# Substitutions in a minibinder against ribonuclease P protein

The target is the ribonuclease P protein component of an Elusimicrobiota bacterium.

Target sequence: MDNSNVVKNLSFGKFTFRKYERINKKKEIDAVITNGKKFFEHGLLVYILKTNRNYSRIAILVSSKVEKSAVIRNKFKRRIREIFRLNKHKIKFPVDIVVIATKLSVKQKYDFLEKSFIKILDKNRLLNQ

Starting binder: SPDSGFSLITRLAIASAMLDQAIDAALAGEKTLEEKAAAQVKENFGDYTKEEMELVLQAAEMLLANSGDFSDDQVEALKKIIKIIKKTIEKMSQ

Every structure and every shift in binding here comes from computation, not measurement.

## p.Asp3Thr

Problem: Binder Asp3, in the opening loop, hydrogen-bonds to target Ser63 and Ser64. What would you expect threonine to do to binding strength?

Solution: Probably weaken it. The mutant has no reliable modelled placement, perhaps because threonine cannot reproduce the carboxylate's hydrogen bonds.

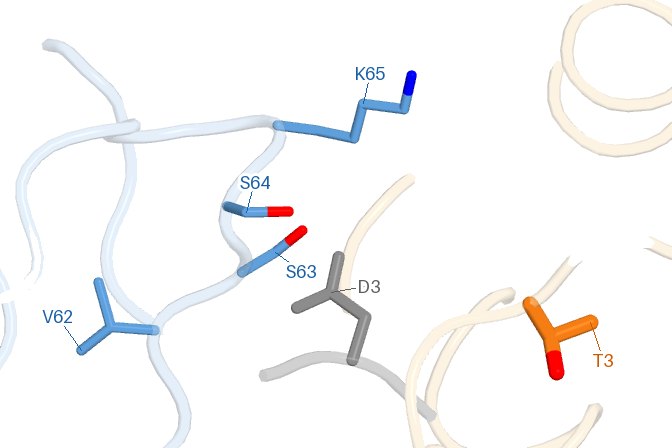
p.Asp3Thr overlaid on the earlier pose, with the old side chain gray, the new one orange, and target Ser63 and Ser64 blue. Each close-up shows one of several predicted models, with close polar atoms joined by dashes; a bond that most other predictions lack is treated as absent in the text.

## p.Tyr48Thr + p.Glu52Ile

Problem: Binder loop residue Tyr48 rests against target Lys65, with which Glu52 in helix 3 forms a salt bridge. How do threonine and isoleucine alter recognition?

Solution: Predicted recognition worsens, and no dependable complex emerges. Losing the charge pair is a plausible cause, though either substitution could contribute.

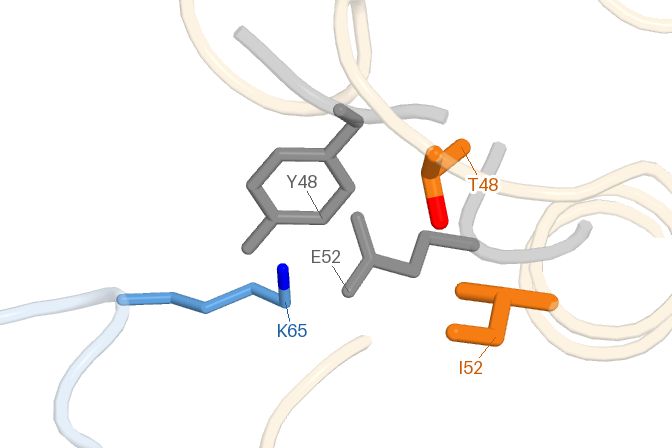
p.Tyr48Thr + p.Glu52Ile beside target Lys65.

## p.Asp3Ser + p.Gly5Ser

Problem: Binder Asp3 bonds to target Ser63 and Ser64, and the backbone of nearby Gly5 to target Lys26. Good or bad for binding: serine at both positions?

Solution: Neither, by prediction, so the starting design stays. Ser5 keeps the backbone bond, while Ser3 only grazes target Ser64. Apparently the Asp3 hydrogen bonds are sometimes dispensable.

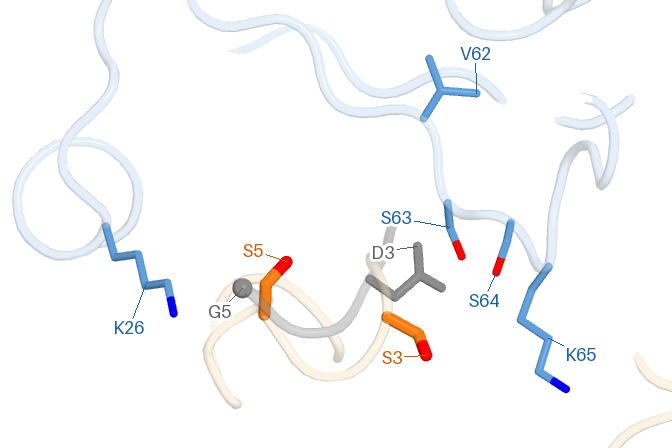
p.Asp3Ser + p.Gly5Ser with target Lys26, Ser63 and Ser64.

## p.Glu52Val

Problem: Binder Glu52 pairs with target Lys65. With valine there, does the mutant hold on as well as before?

Solution: No, it is predicted to hold less well, and its placement is uncertain. This lone substitution suggests that the salt bridge matters, although valine also suits helices poorly.

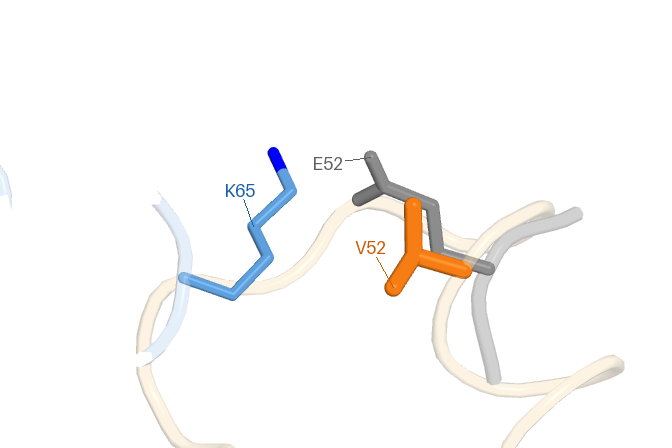
p.Glu52Val beside target Lys65.

## p.Ile9Val + p.Tyr48Val

Problem: Binder Ile9, in helix 1, lies against target Asp30 and Ile33, and Tyr48 against target Lys65. What might two valines do to binding?

Solution: Probably weaken it. With no trustworthy bound structure, contacts cannot tell us which valine is responsible.

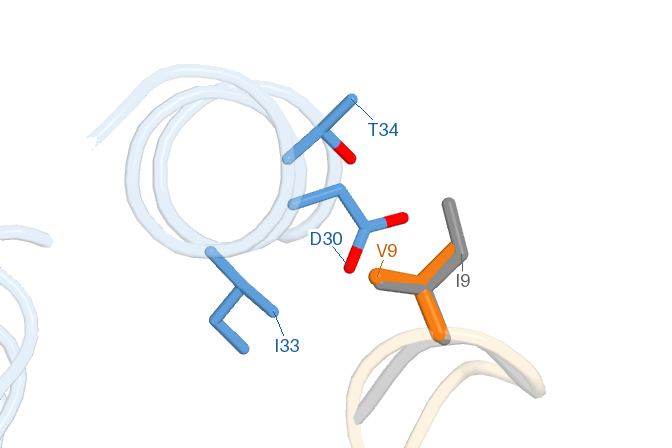
p.Ile9Val with target Asp30, Ile33 and Thr34.

## p.Ile9Pro + p.Gln21His

Problem: Binder Ile9 touches target Asp30 and Ile33. Further along helix 1, Gln21 hydrogen-bonds to target Thr102 and the backbone of Lys103 and Leu104. How do proline and histidine alter recognition?

Solution: Computed recognition worsens, leaving no credible pose. Proline lacks a backbone amide hydrogen and may disturb the helix, but its effect is not isolated.

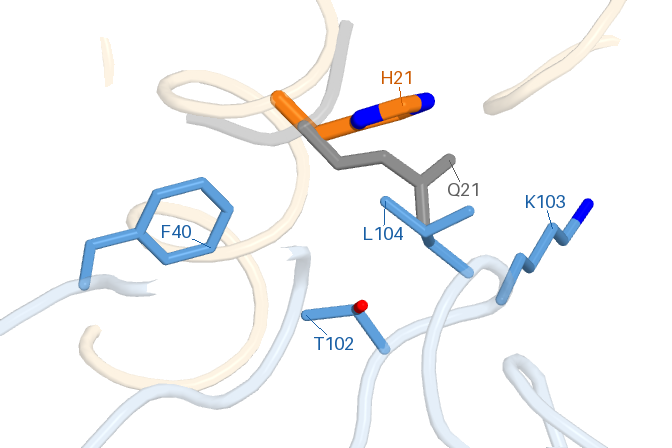
p.Gln21His with target Phe40, Thr102, Lys103 and Leu104.

## p.Asp3Leu

Problem: Binder Asp3 bonds to target Ser63 and Ser64. Good or bad for binding: leucine?

Solution: Bad, says the prediction, which finds no convincing arrangement. Given the threonine and serine mutants, this polar spot may tolerate a small side chain more readily than added hydrocarbon.

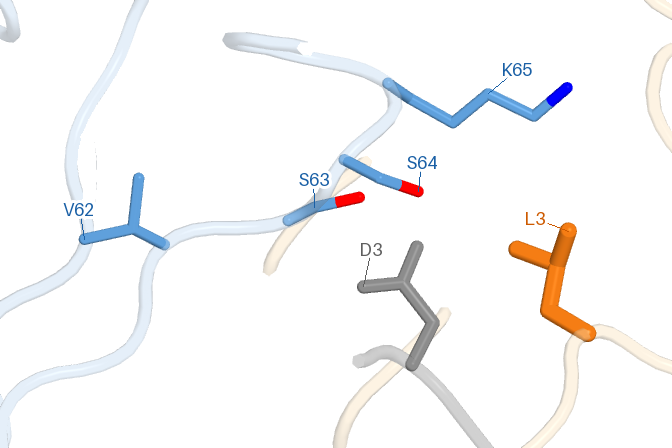
p.Asp3Leu overlaid on the earlier pose, near target Ser63 and Ser64.

## p.Tyr48Gln

Problem: Binder Tyr48 leans on target Lys65. Does a glutamine mutant grip the target as well?

Solution: Yes, and even better in the prediction, making it the best design so far. Gln48 only brushes target Lys65, which now meets binder Met18. Replacing the ring with a flexible polar group may let the lysine settle against helix 1.

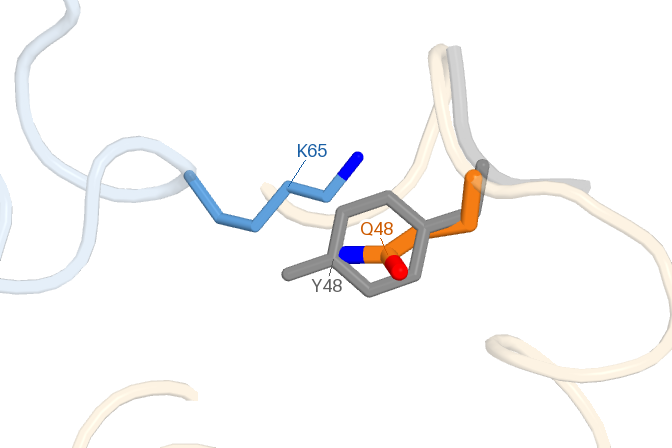
p.Tyr48Gln beside target Lys65.

## p.Asp20Leu + p.Gln21His

Problem: In binder helix 1, Asp20 forms a salt bridge with target Lys38 and touches Phe40, while Gln21 bonds to target Thr102 through Leu104. What would you expect from leucine and histidine?

Solution: Stronger predicted binding, and both are carried forward. Leu20 nestles against target Phe40 and Leu45, and His21 against target Thr102 and Leu104. The salt bridge and glutamine's hydrogen bonds disappear, as does binder Ser16's bond to target Lys38. Burying hydrophobic surface may outweigh these losses, since exposed polar bonds compete with water.

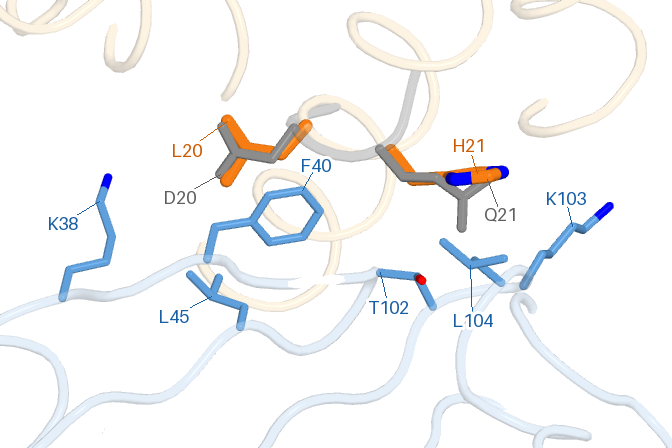
p.Asp20Leu + p.Gln21His with target Lys38, Phe40, Leu45, Thr102 and Leu104.

## p.Ile9Arg + p.Asp24Trp

Problem: In binder helix 1, Ile9 contacts target Asp30 and Ile33, and Asp24 skims target Phe40. How do arginine and tryptophan alter recognition?

Solution: Predicted recognition worsens greatly. Yet Arg9 keeps both contacts and adds a hydrogen bond to target Thr34, while Trp24 reaches target Leu104. These contacts do not explain the drop.

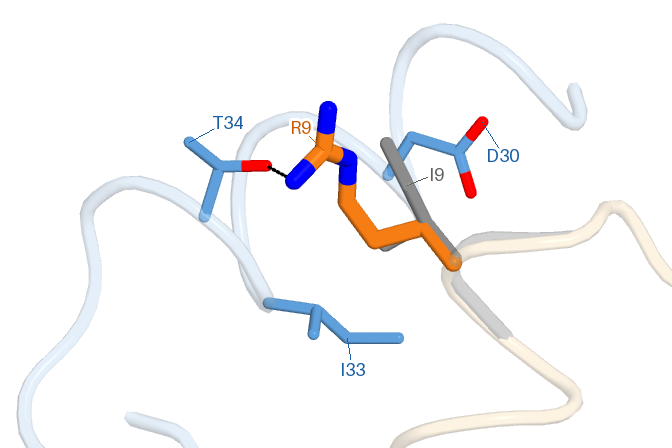
p.Ile9Arg with target Asp30, Ile33 and Thr34.

## p.His21Gln + p.Lys91Glu

Problem: Binder His21 touches target Thr102 and Leu104, while Lys91 in helix 4 has no lasting target contact. Good or bad for binding: glutamine and glutamate?

Solution: Neither, as computed, and the pair is not kept. Gln21 regains its hydrogen bonds, and Glu91 stays unengaged. This hints that Leu20, more than His21, supplies the earlier gain.

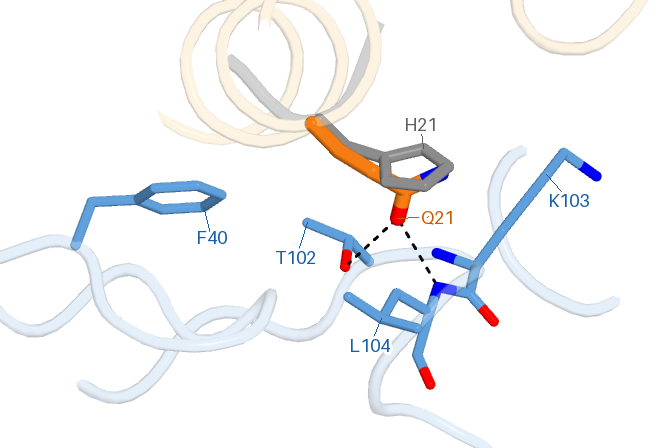
p.His21Gln with target Thr102, Lys103 and Leu104.

## p.Pro2Glu

Problem: Binder loop residue Pro2 sits against target Ser64 and Arg73. Does a glutamate mutant hold on as well?

Solution: Yes, about as well by prediction, so Pro2 stays. Glu2 forms salt bridges with target Arg73 and Lys77, which may only repay the lost packing and loop rigidity.

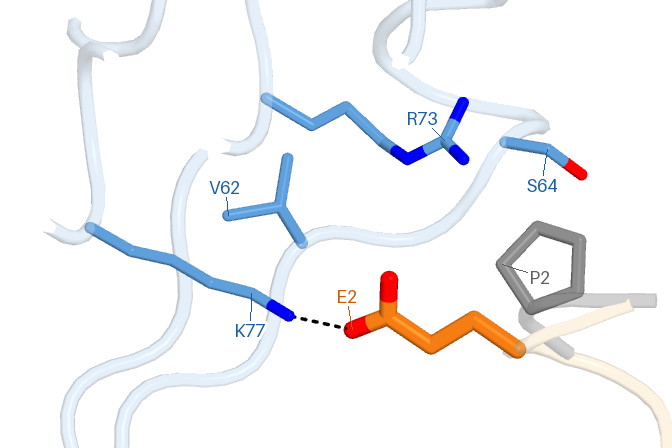
p.Pro2Glu with target Ser64, Arg73 and Lys77.

## p.Ala17Leu + p.Leu20Ile

Problem: In binder helix 1, Ala17 meets target Leu45 and Ile100, and Leu20 meets target Phe40 and Leu45. What should leucine and isoleucine, respectively, do to binding?

Solution: They are predicted to weaken it greatly. Leu17 adds target Phe40 and Thr102, and binder Phe6 settles on target Leu61 and Ser63, but Ile20 disengages. Binder Gly5, Thr10 and Ala13 lose target Lys26, Asp30 and Ile33, respectively. Extra bulk at position 17 may shift the helix, though isoleucine could share the blame.

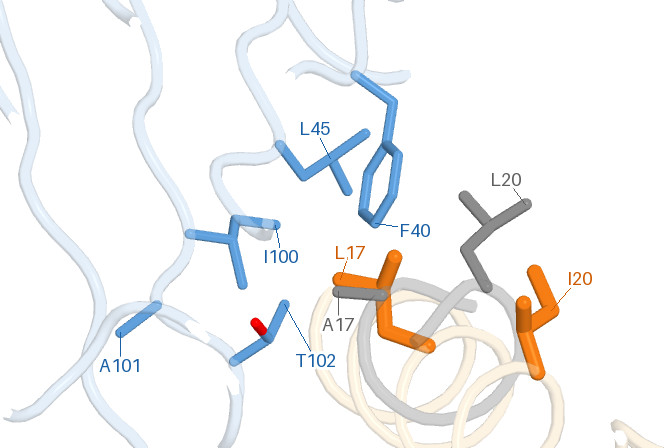
p.Ala17Leu + p.Leu20Ile with target Phe40, Leu45, Ile100 and Thr102.

## p.Ile9Thr + p.Asn44Gln

Problem: Binder Ile9 lies on target Asp30 and Ile33, while Asn44 in helix 2 grazes target Lys103. How do threonine and glutamine alter recognition?

Solution: Predicted recognition improves, giving the best design so far. Both keep their predecessors' contacts, and binder His21 gains target Lys103. Threonine may suit a half-polar, half-hydrophobic patch, but neither substitution can claim the credit alone.

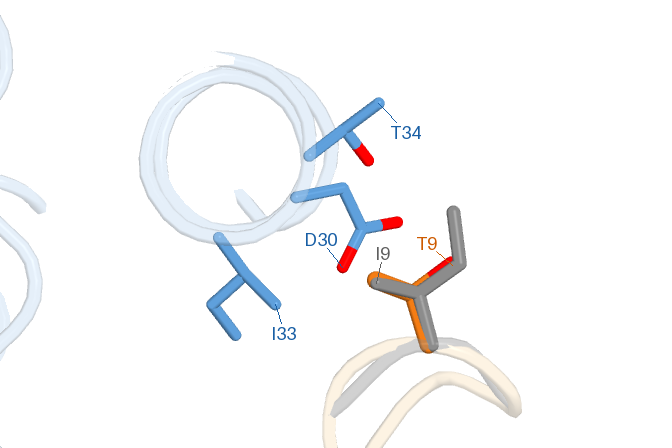
p.Ile9Thr with target Asp30, Ile33 and Thr34.

## p.Ser1Asp + p.Gln48Asp

Problem: The binder's terminal Ser1 has no stable target partner, and Gln48 brushes target Lys65. Good or bad for binding: aspartate at both?

Solution: Neither, in the prediction, so both are set aside. Asp1 skims target Ser64, and Asp48 forms a salt bridge with target Lys65. Binder His21 loses target Lys103, possibly offsetting any benefit.

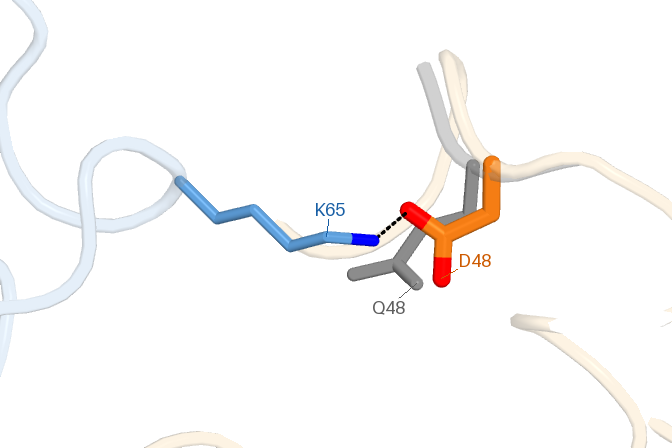
p.Gln48Asp beside target Lys65.

## p.Asp3Ser + p.Met18Leu

Problem: Binder Asp3 bonds to target Ser63 and Ser64, while Met18 in helix 1 lies against target Lys65 and Val66. With serine and leucine, does the mutant hold on as well?

Solution: No, its predicted hold is far weaker. Ser3 loses steady contact, binder Pro2 leaves target Arg73, and Leu18 meets target Thr102 instead. Since an earlier mutant tolerates Ser3, suspicion falls on losing methionine's flexible reach, or on the combination.

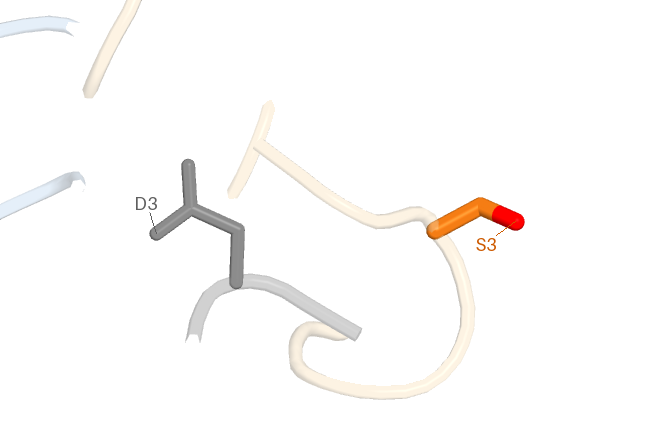
p.Asp3Ser with the old binder overlaid on the new pose and no target residue near enough to draw.

## p.Ser1Asp + p.Phe6Arg

Problem: In the binder's opening loop, Ser1 is unengaged and Phe6 lightly touches target Leu61 and Ser63. What would aspartate and arginine do to binding, if anything?

Solution: Probably nothing, and neither is kept. Asp1 grazes target Ser64 and Arg6 rests on target Leu61, while binder Asp3 loses its packing against target Ser64. These small changes may cancel.

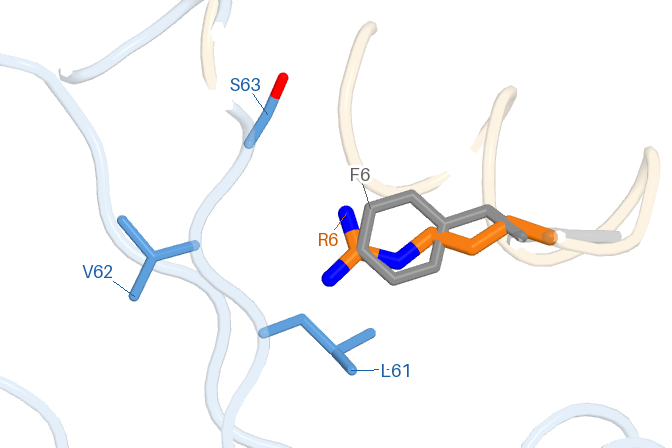
p.Phe6Arg with target Leu61, Val62 and Ser63.

## p.Phe6Arg + p.Gln48Asp

Problem: Binder Phe6 skims target Leu61 and Ser63, and Gln48 skims target Lys65. How do arginine and aspartate alter recognition?

Solution: Predicted recognition is essentially unchanged, so the best design so far stands. Arg6 brushes target Leu61 through Ser63, and Asp48 pairs with target Lys65. Binder Asp3 and His21 lose packing against target Ser64 and Lys103, respectively. Again, an added salt bridge brings no evident net gain.

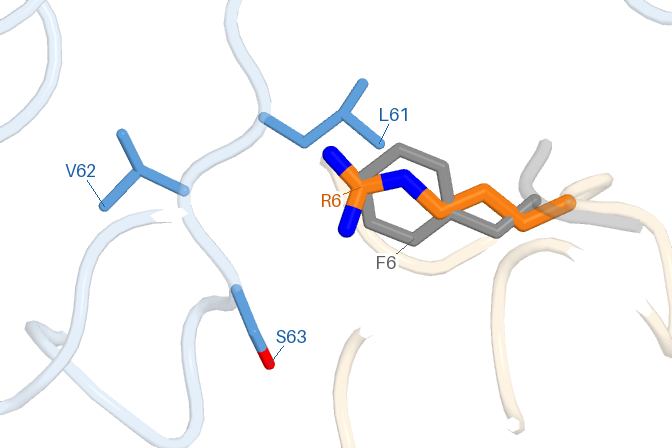
p.Phe6Arg near target Leu61, Val62 and Ser63.

## p.Ala13Pro + p.Glu52Gln

Problem: Binder Ala13, in helix 1, fits against target Ile33 and Tyr47, while Glu52 pairs with target Lys65. Good or bad for binding: proline and glutamine?

Solution: Very bad, by prediction, with no reliable complex. Proline may kink the helix, and neutral glutamine cannot form the salt bridge. Either could account for the loss.

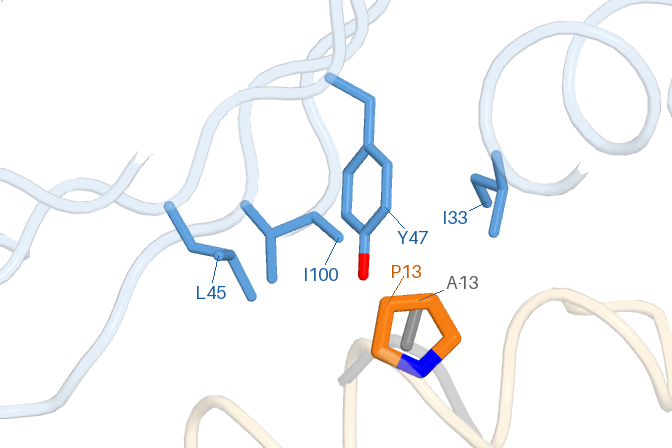
p.Ala13Pro with target Ile33, Leu45, Tyr47 and Ile100.

## What this target wants from a binder

The best design overall carries p.Ile9Thr + p.Asp20Leu + p.Gln21His + p.Asn44Gln + p.Tyr48Gln. It has a confidently modelled interface and is predicted to bind far better than the starting design.

Final binder: SPDSGFSLTTRLAIASAMLLHAIDAALAGEKTLEEKAAAQVKEQFGDQTKEEMELVLQAAEMLLANSGDFSDDQVEALKKIIKIIKKTIEKMSQ

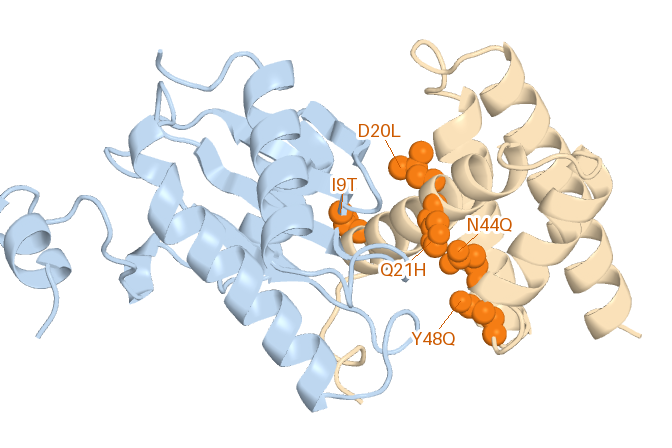
The final complex, with the target pale blue, the binder pale orange and the substituted side chains as orange spheres.

The predictions favor an intact helix 1 carrying most of the interface. Small binder residues Ala13 and Ala17 fit against target Ile33, Tyr47, Leu45 and Ile100. Hydrophobic Leu20 covers target Phe40 and Leu45, and flexible Met18 reaches target Lys65 and Val66. Either histidine or glutamine appears to serve at binder position 21.

Around this core, they favor polar binder residues: Ser7, Thr9 and Thr10 by target Asp30, and Asp3 by target Ser63 and Ser64. Near target Lys65, they favor negatively charged Glu52, with glutamine or aspartate at binder position 48.

They argue against threonine or leucine at binder position 3 and against removing the charge at 52. Less certainly, because the substitutions come in pairs, they disfavor proline in helix 1, extra bulk at 9, 17 or 24, and leucine at 18. Additional contacts or salt bridges do not in themselves promise better predicted binding.